# Mutating a minibinder against a DUF6884 protein

The target is a DUF6884 domain-containing protein from Pseudomonadota.

Target sequence: MQRIGEQPDLFGGPTLSHVAERKGPPKGWQRQLQKWGRCTVIADLESAPLPAINPAPSPAPVFLVACVAAKLDRPAPARDLYASPWFRKARAYVERQEGQWFILSAKHGLIAPETVIAPYDETLGAMKASARRLWGVRVIEAMADQIDAAAPLIVLAGRHYRDPLWPQIERRASAPMEGLGIGQQLAWLAQKW

Starting binder sequence: PPPPLTENQRIHRFIARMEIWLGQMTSPAEIKEHARKLAEFIEALIAENEANGEDDDADDAAQ

Co-folded model of the target and the binder:
Amino acid sequence: MQRIGEQPDLFGGPTLSHVAERKGPPKGWQRQLQKWGRCTVIADLESAPLPAINPAPSPAPVFLVACVAAKLDRPAPARDLYASPWFRKARAYVERQEGQWFILSAKHGLIAPETVIAPYDETLGAMKASARRLWGVRVIEAMADQIDAAAPLIVLAGRHYRDPLWPQIERRASAPMEGLGIGQQLAWLAQKW
Amino acid sequence: PPPPLTENQRIHRFIARMEIWLGQMTSPAEIKEHARKLAEFIEALIAENEANGEDDDADDAAQ
Repeated sequence: MQRIGEQPDLFGGPTLSHVAERKGPPKGWQRQLQKWGRCTVIADLESAPLPAINPAPSPAPVFLVACVAAKLDRPAPARDLYASPWFRKARAYVERQEGQWFILSAKHGLIAPETVIAPYDETLGAMKASARRLWGVRVIEAMADQIDAAAPLIVLAGRHYRDPLWPQIERRASAPMEGLGIGQQLAWLAQKW
Repeated sequence: PPPPLTENQRIHRFIARMEIWLGQMTSPAEIKEHARKLAEFIEALIAENEANGEDDDADDAAQ
């Protein structure tokens, strides 16, 4: 069975340090951190050395497409549920590419285009920042099961969907439409490549 | 000199560091485990703040 030093991240992962201030009753998040073992005297983030990355042939890119507010009024595969011209063009674009694509759903997180879901009203723009952060971490959790960790990510999504993900995907992700207005995005999506 | 970080600021700094650290991992099993743990932590934080009526840094419209 596992021996000393065989647990992932036992040493070198971030901790929430506190030298002192354990006055008063512990809050629920403090108990959660203690259970996880992440409440100790801090080492800086730099104490976790970056692994060397061997250049292997990269897998095909994976496209992440944000959901939109306009939806059908009945359950449908996720690729069919979102009913805006932007989403339709984004779907057409990614389906011309080689590789997989997934939808970033405000309600469901990372979802395959063929998965049947009901319409919903949740949007990331209406969420509090902490809720958007939770959403982002749940998406990363789901990606670990479904997307090769080495695959480049091409993210077709606005800032509310990109920002909760970006710290976790930055070194493998690109946002080719960042900074473009809606008309420029539609033109970009109409490209043959 | 700048004031010491508040408890809430230290929490958010920890979350940001965990997010960066997750982005540096390559093992799918490790990523999944630590993402789940981080999500559980954030969920508990949100629940605690709502139960107490406490503001989080960015979005408590009730305050």

All structures and binding effects here are computed rather than measured, and may be mistaken.

## The two helices

The first mutant, P28V with A35W, is predicted to bind far more weakly than the starting design, which remains the incumbent, the best design so far. On binder helix 2, Pro28 grazes target Ala144 and Ala35 rests against target Glu141. The mutant cannot be placed reliably. Tryptophan may be too large for a space that fits alanine, though the two mutations cannot be separated.

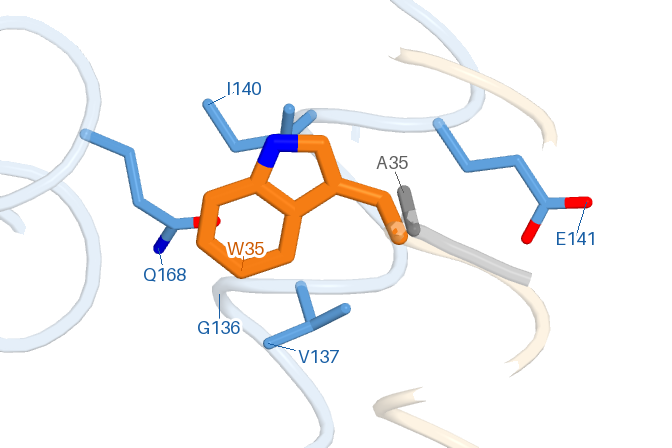
A35W laid onto the earlier pose near target Val137, Ile140 and Glu141, with the old side chain gray, the new one orange and target residues blue. Here and below, any dashes link polar atoms that lie close in one sampled model; the description keeps to bonds found in a majority of the models.

For M18Q, on helix 1, the model expects binding to hold. Met18 lies against target Pro14 and Trp36, whereas the more polar glutamine only brushes Trp36. The binder shifts, and its Phe41 reaches target Trp36 while its Arg17 leaves target Pro14. Gains and losses may cancel, and the incumbent stays.

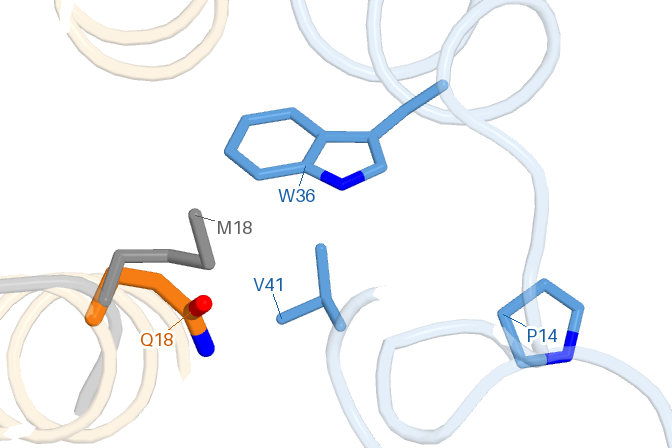
M18Q beside target Pro14, Trp36 and Val41.

For I11A with W21R, we'd expect stronger binding than the incumbent's, and both helix 1 mutations are carried forward. Ala11 still touches target Trp29, so this contact needs no large side chain. Trp21 lies against target Gly13, Pro14 and Arg38, but Arg21 finds no lasting partner. Binder His12 gains target Ser130, while other contacts disappear. These changes do not explain the improvement, and neither mutation can take sole credit.

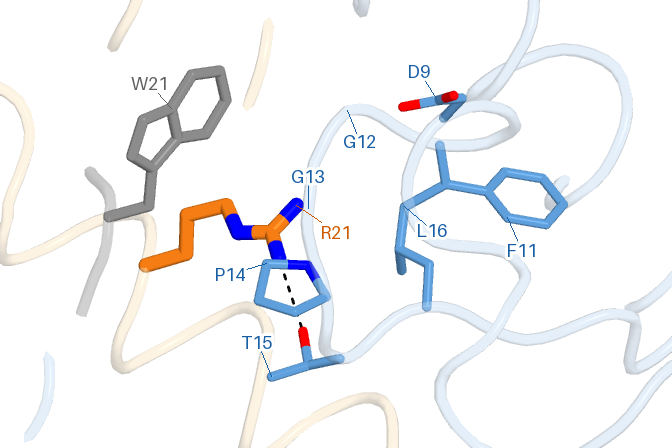
W21R with target Asp9 and the stretch from Phe11 to Leu16.

## Around target Trp29 and Trp36

The mutant with I31M and F41I is expected to bind on par with the incumbent, and is set aside. On helix 2, Met31 keeps isoleucine's contact with target Ala144. Ile41, like the phenylalanine before it, meets target Trp29 and Leu33, and it adds target Trp36, which binder Phe14 loses. Both positions stay hydrophobic, which may explain the even trade.

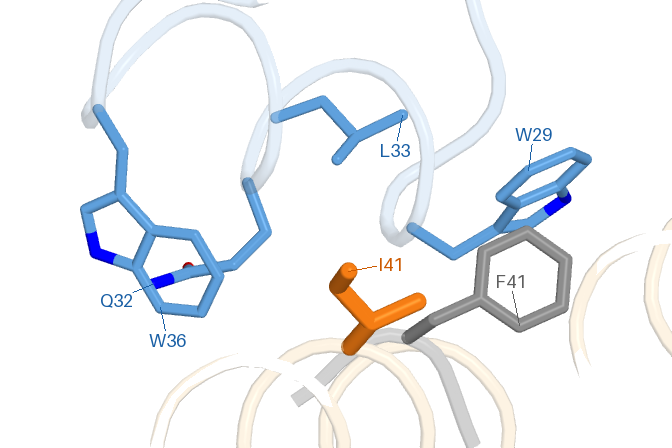
F41I among target Trp29, Gln32, Leu33 and Trp36.

For K37Q, binding is predicted to hold, so Lys37 stays. Either side chain leans from helix 2 onto target Trp36, suggesting that the contact does not depend on a positive charge.

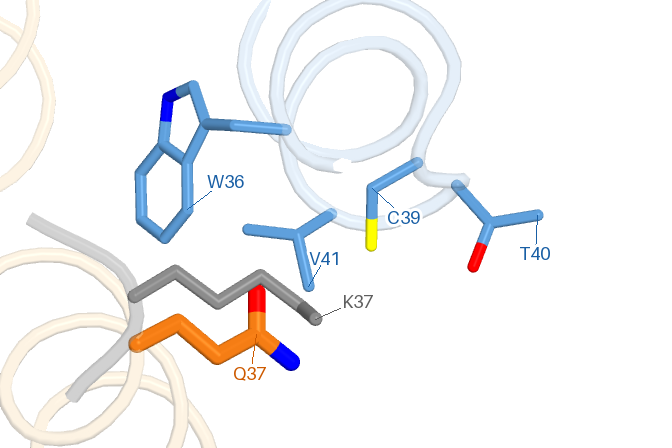
K37Q with target Trp36, Cys39, Thr40 and Val41.

For M18Q, now added to I11A and W21R, we'd expect stronger binding, and this mutant becomes the incumbent. Glutamine keeps methionine's contact with target Trp36, and binder Gln24 gains target Leu50. In this background Met18 has already lost target Pro14, so replacing it may cost less than before. The same mutation can fare differently once its neighbors change.

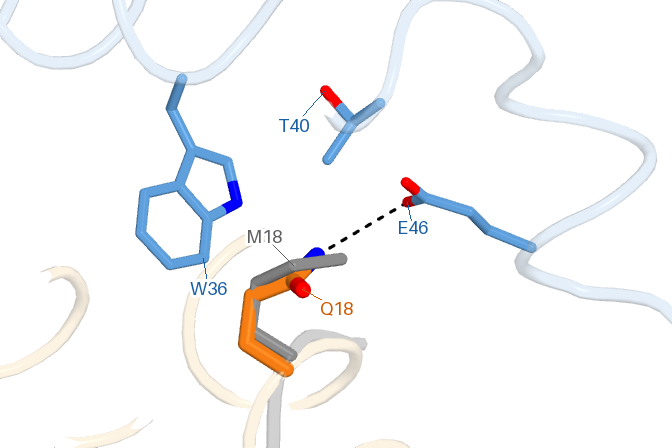
M18Q near target Trp36, Thr40 and Glu46, with the old binder laid onto the new pose.

The mutant with F41T and A44Y is predicted to match the incumbent's binding, and is not kept. Thr41 retains target Trp29 and exchanges contacts with target Gln32 and Leu33 for a hydrogen bond to target Trp36. One turn along helix 2, Tyr44 keeps alanine's contacts with target Trp29 and Gln32 and adds Gly28. The binder shifts, and the new ring may compensate for the one removed.

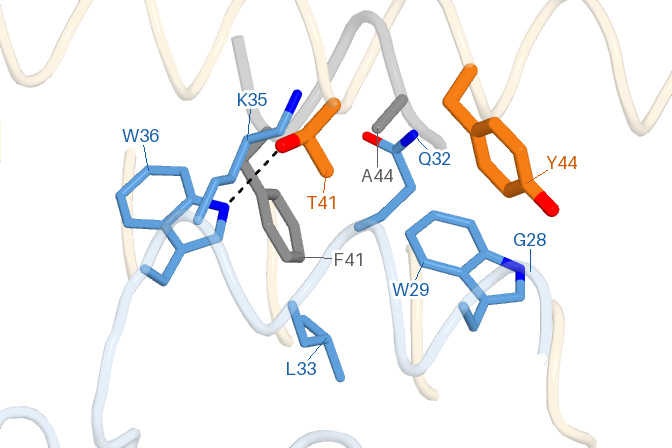
F41T and A44Y facing target Gly28, Trp29, Gln32, Leu33 and Trp36.

## Target Gln168 and the polar contacts

For L22M, the model expects binding to hold, and the incumbent stands. Both residues reach from helix 1 to target Gln168, as might be expected of nonpolar side chains of similar size.

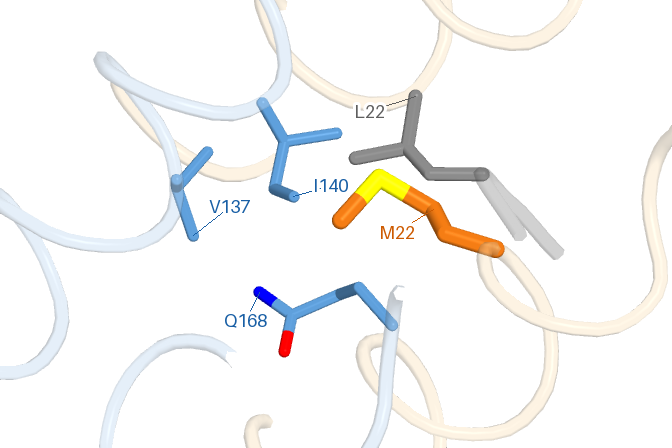
L22M near target Val137, Ile140 and Gln168.

For H12N with E48R, we'd expect binding on par with the incumbent's, and neither is adopted. Asn12 preserves a hydrogen bond to target Arg133 but gives up histidine's contacts with target Ala129 and Ser130. On helix 2, Glu48 touches target Lys27 and Trp29 and bonds to the backbone of target Gly28. Arg48 keeps none of these, perhaps repelled by the lysine. The binder shifts, bringing its Leu22 to target Ile140 and its Arg36 to target Glu141, which may offset the losses.

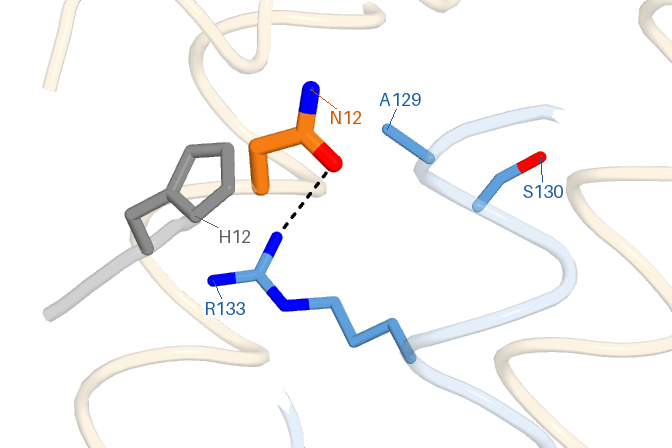
H12N beside target Ala129, Ser130 and Arg133.

The E40A mutant is expected to bind much as the incumbent does, and is dropped. Glu40, on helix 2, only skims target Gln32, and alanine has no regular partner, so there seems little to lose.

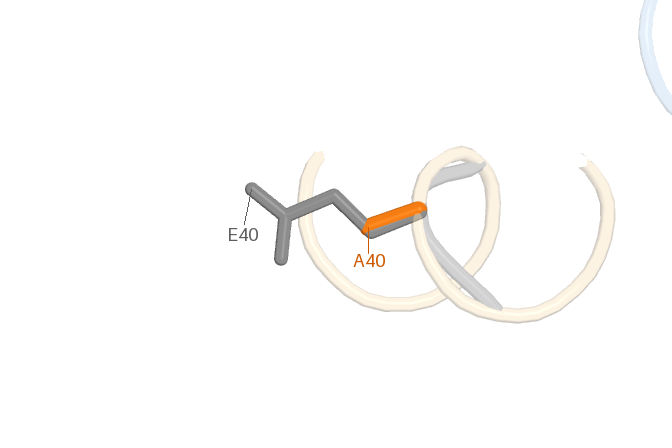
E40A, with the old binder laid onto the new pose and no target residue near enough to draw.

For D56A, the prediction is that binding holds, leaving the incumbent in place. Asp56, in a binder loop, touches target Lys128 and hydrogen-bonds to the backbone and side chain of target Ser130. Alanine forfeits those bonds and hardly reaches the serine. Other binder residues may compensate: Asp57 bonds to the backbone of target Ala129, and Arg17 forms a salt bridge with target Glu46.

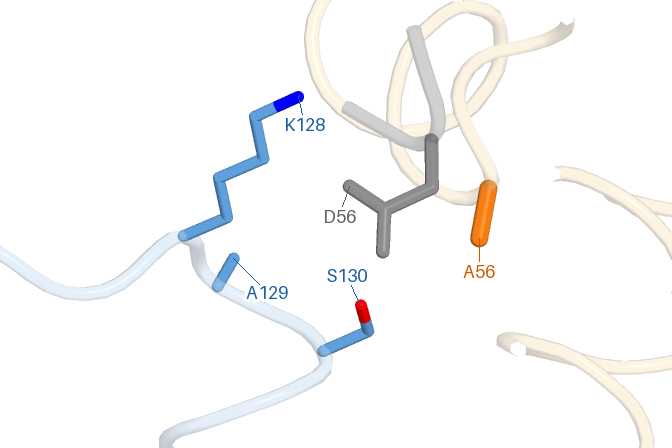
D56A next to target Lys128, Ala129 and Ser130.

## Helix 2 along target Leu134 to Asp145

For A35H with A39K, we'd expect far weaker binding than the incumbent's, and the pair is rejected. Ala35 sits against target Glu141, and Ala39 lightly touches target Leu134 and Val137. The mutant has no dependable modelled placement. Larger side chains may wedge the helices apart, and lysine would bring a positive charge near target Arg138, but either mutation could be responsible.

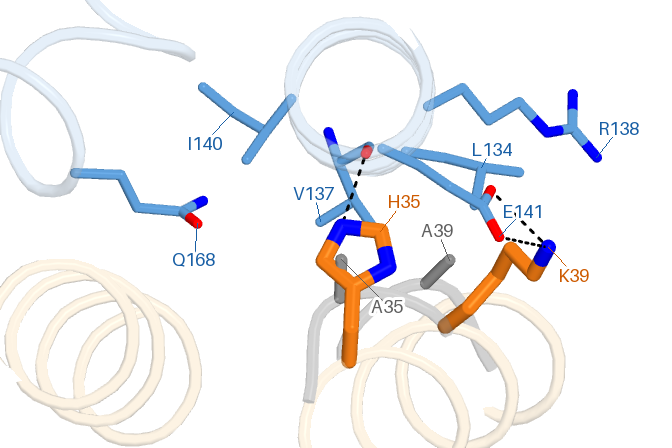
A35H and A39K opposite target Leu134, Val137, Arg138 and Glu141.

The K32D mutant is predicted to bind far more weakly than the incumbent, and is discarded. Lys32 lies against target Ala144 and forms a salt bridge with target Asp145. With aspartate, no trustworthy complex emerges. This single mutation probably both breaks the bridge and sets one acid against another.

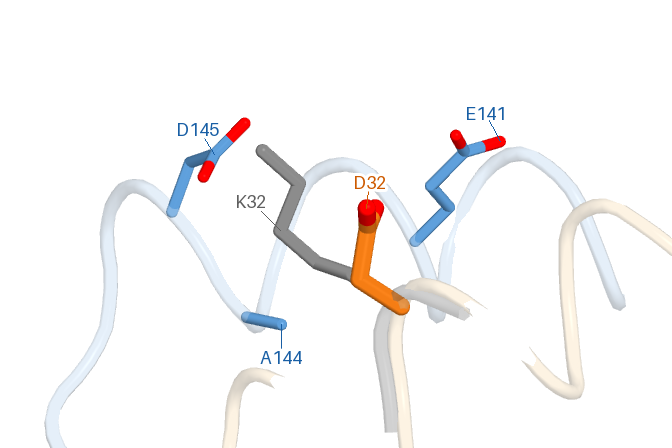
K32D laid onto the earlier pose, near target Glu141, Ala144 and Asp145.

## The connecting loop and its flanking helices

For R21E with K37H, the model expects binding to hold, so neither is kept. In the incumbent, Arg21 now touches target Glu46 and hydrogen-bonds to the backbone of target Leu45 and Glu46. Glu21 loses these contacts, while His37 meets target Trp36 as lysine does. The contacts leave it unclear why the loss costs so little.

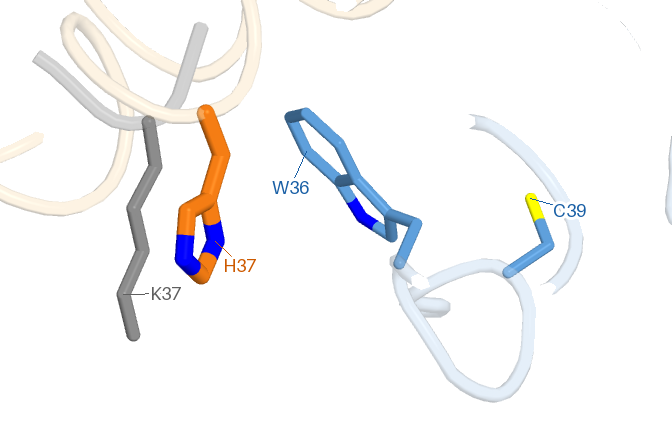
K37H beside target Trp36 and Cys39.

For T26V, we'd expect binding level with the incumbent's, and Thr26 stays. From the loop between the binder's helices, both residues make only glancing contact with target Ala149. They are similar in shape, and the hydroxyl appears to matter little.

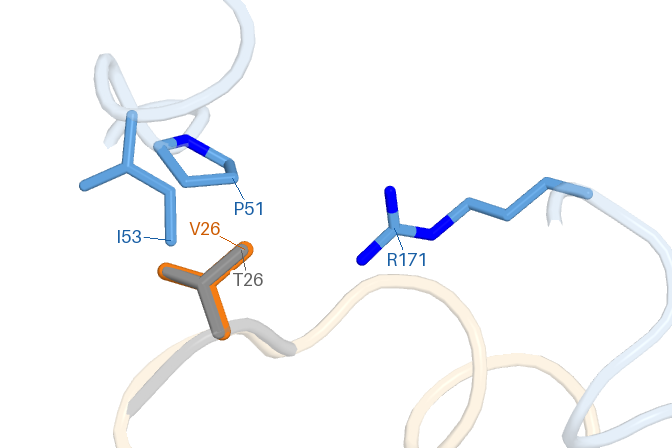
T26V near target Pro51, Ile53 and Arg171, with the old binder laid onto the new pose.

The A39Y mutant is predicted to show weaker binding than the incumbent, and is rejected. Where Ala39 just reaches target Leu134 and Val137, tyrosine presses against both and against target Arg138. The binder shifts and gains some contacts elsewhere, but its His12 loses target Ala129, Ser130 and a backbone hydrogen bond with Arg133. The ring seems to win local contact by displacing other parts of the interface.

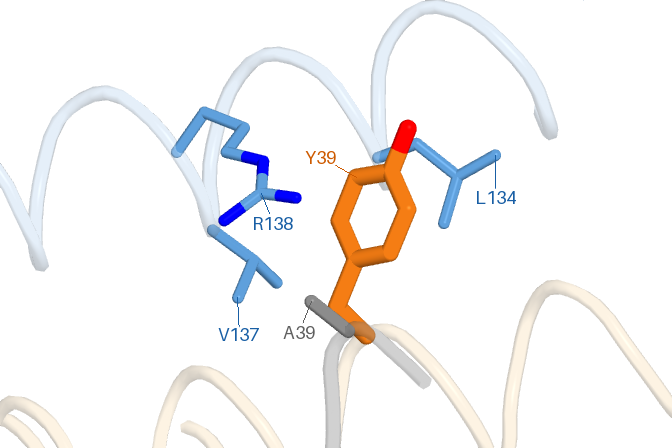
A39Y against target Leu134, Val137 and Arg138.

## The whole interface

The best design overall carries I11A, M18Q and W21R. Its predicted binding is stronger than the starting design's, and its interface is modelled with confidence.

Final binder sequence: PPPPLTENQRAHRFIARQEIRLGQMTSPAEIKEHARKLAEFIEALIAENEANGEDDDADDAAQ

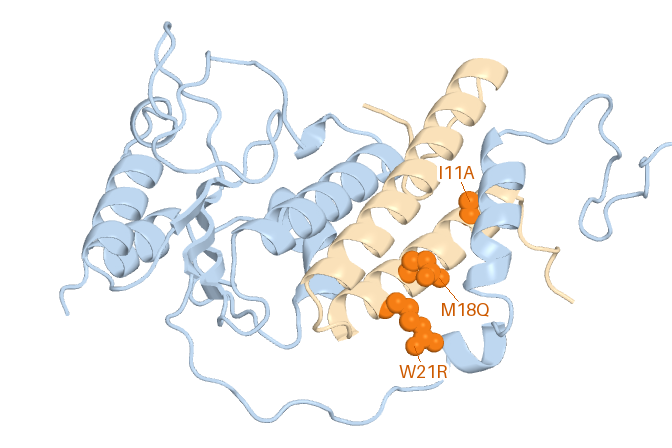
The final complex, with the target pale blue, the binder pale orange and the side chains that differ from the start as orange spheres.

The predictions favor a mostly hydrophobic binder face against target Trp29, Leu33 and Trp36, supplied by Ala11, Phe14, Leu38, Phe41 and Leu45. Binder Ile15, Ile42 and Ile46 cover the patch at target Ser130, Arg133 and Leu134. Around them, binder Glu7, Glu19 and Glu43 form salt bridges with target Lys27, Arg133 and Arg138, respectively. Most of these positions are never mutated, so their roles rest on the modelled structure alone.

On helix 1, the predictions favor Ala11 together with Arg21, and Gln18 once that pair is present. On helix 2, they favor a positive side chain at position 32, facing target Asp145, and small ones at 39 and probably 35, which changes only in double mutants. Binder positions 22, 26, 31, 37, 40, 41 and 56 accept the substitutions tried without predicted gain. The changes to avoid are an acid at position 32 and added bulk where helix 2 runs close to target Val137 and Glu141.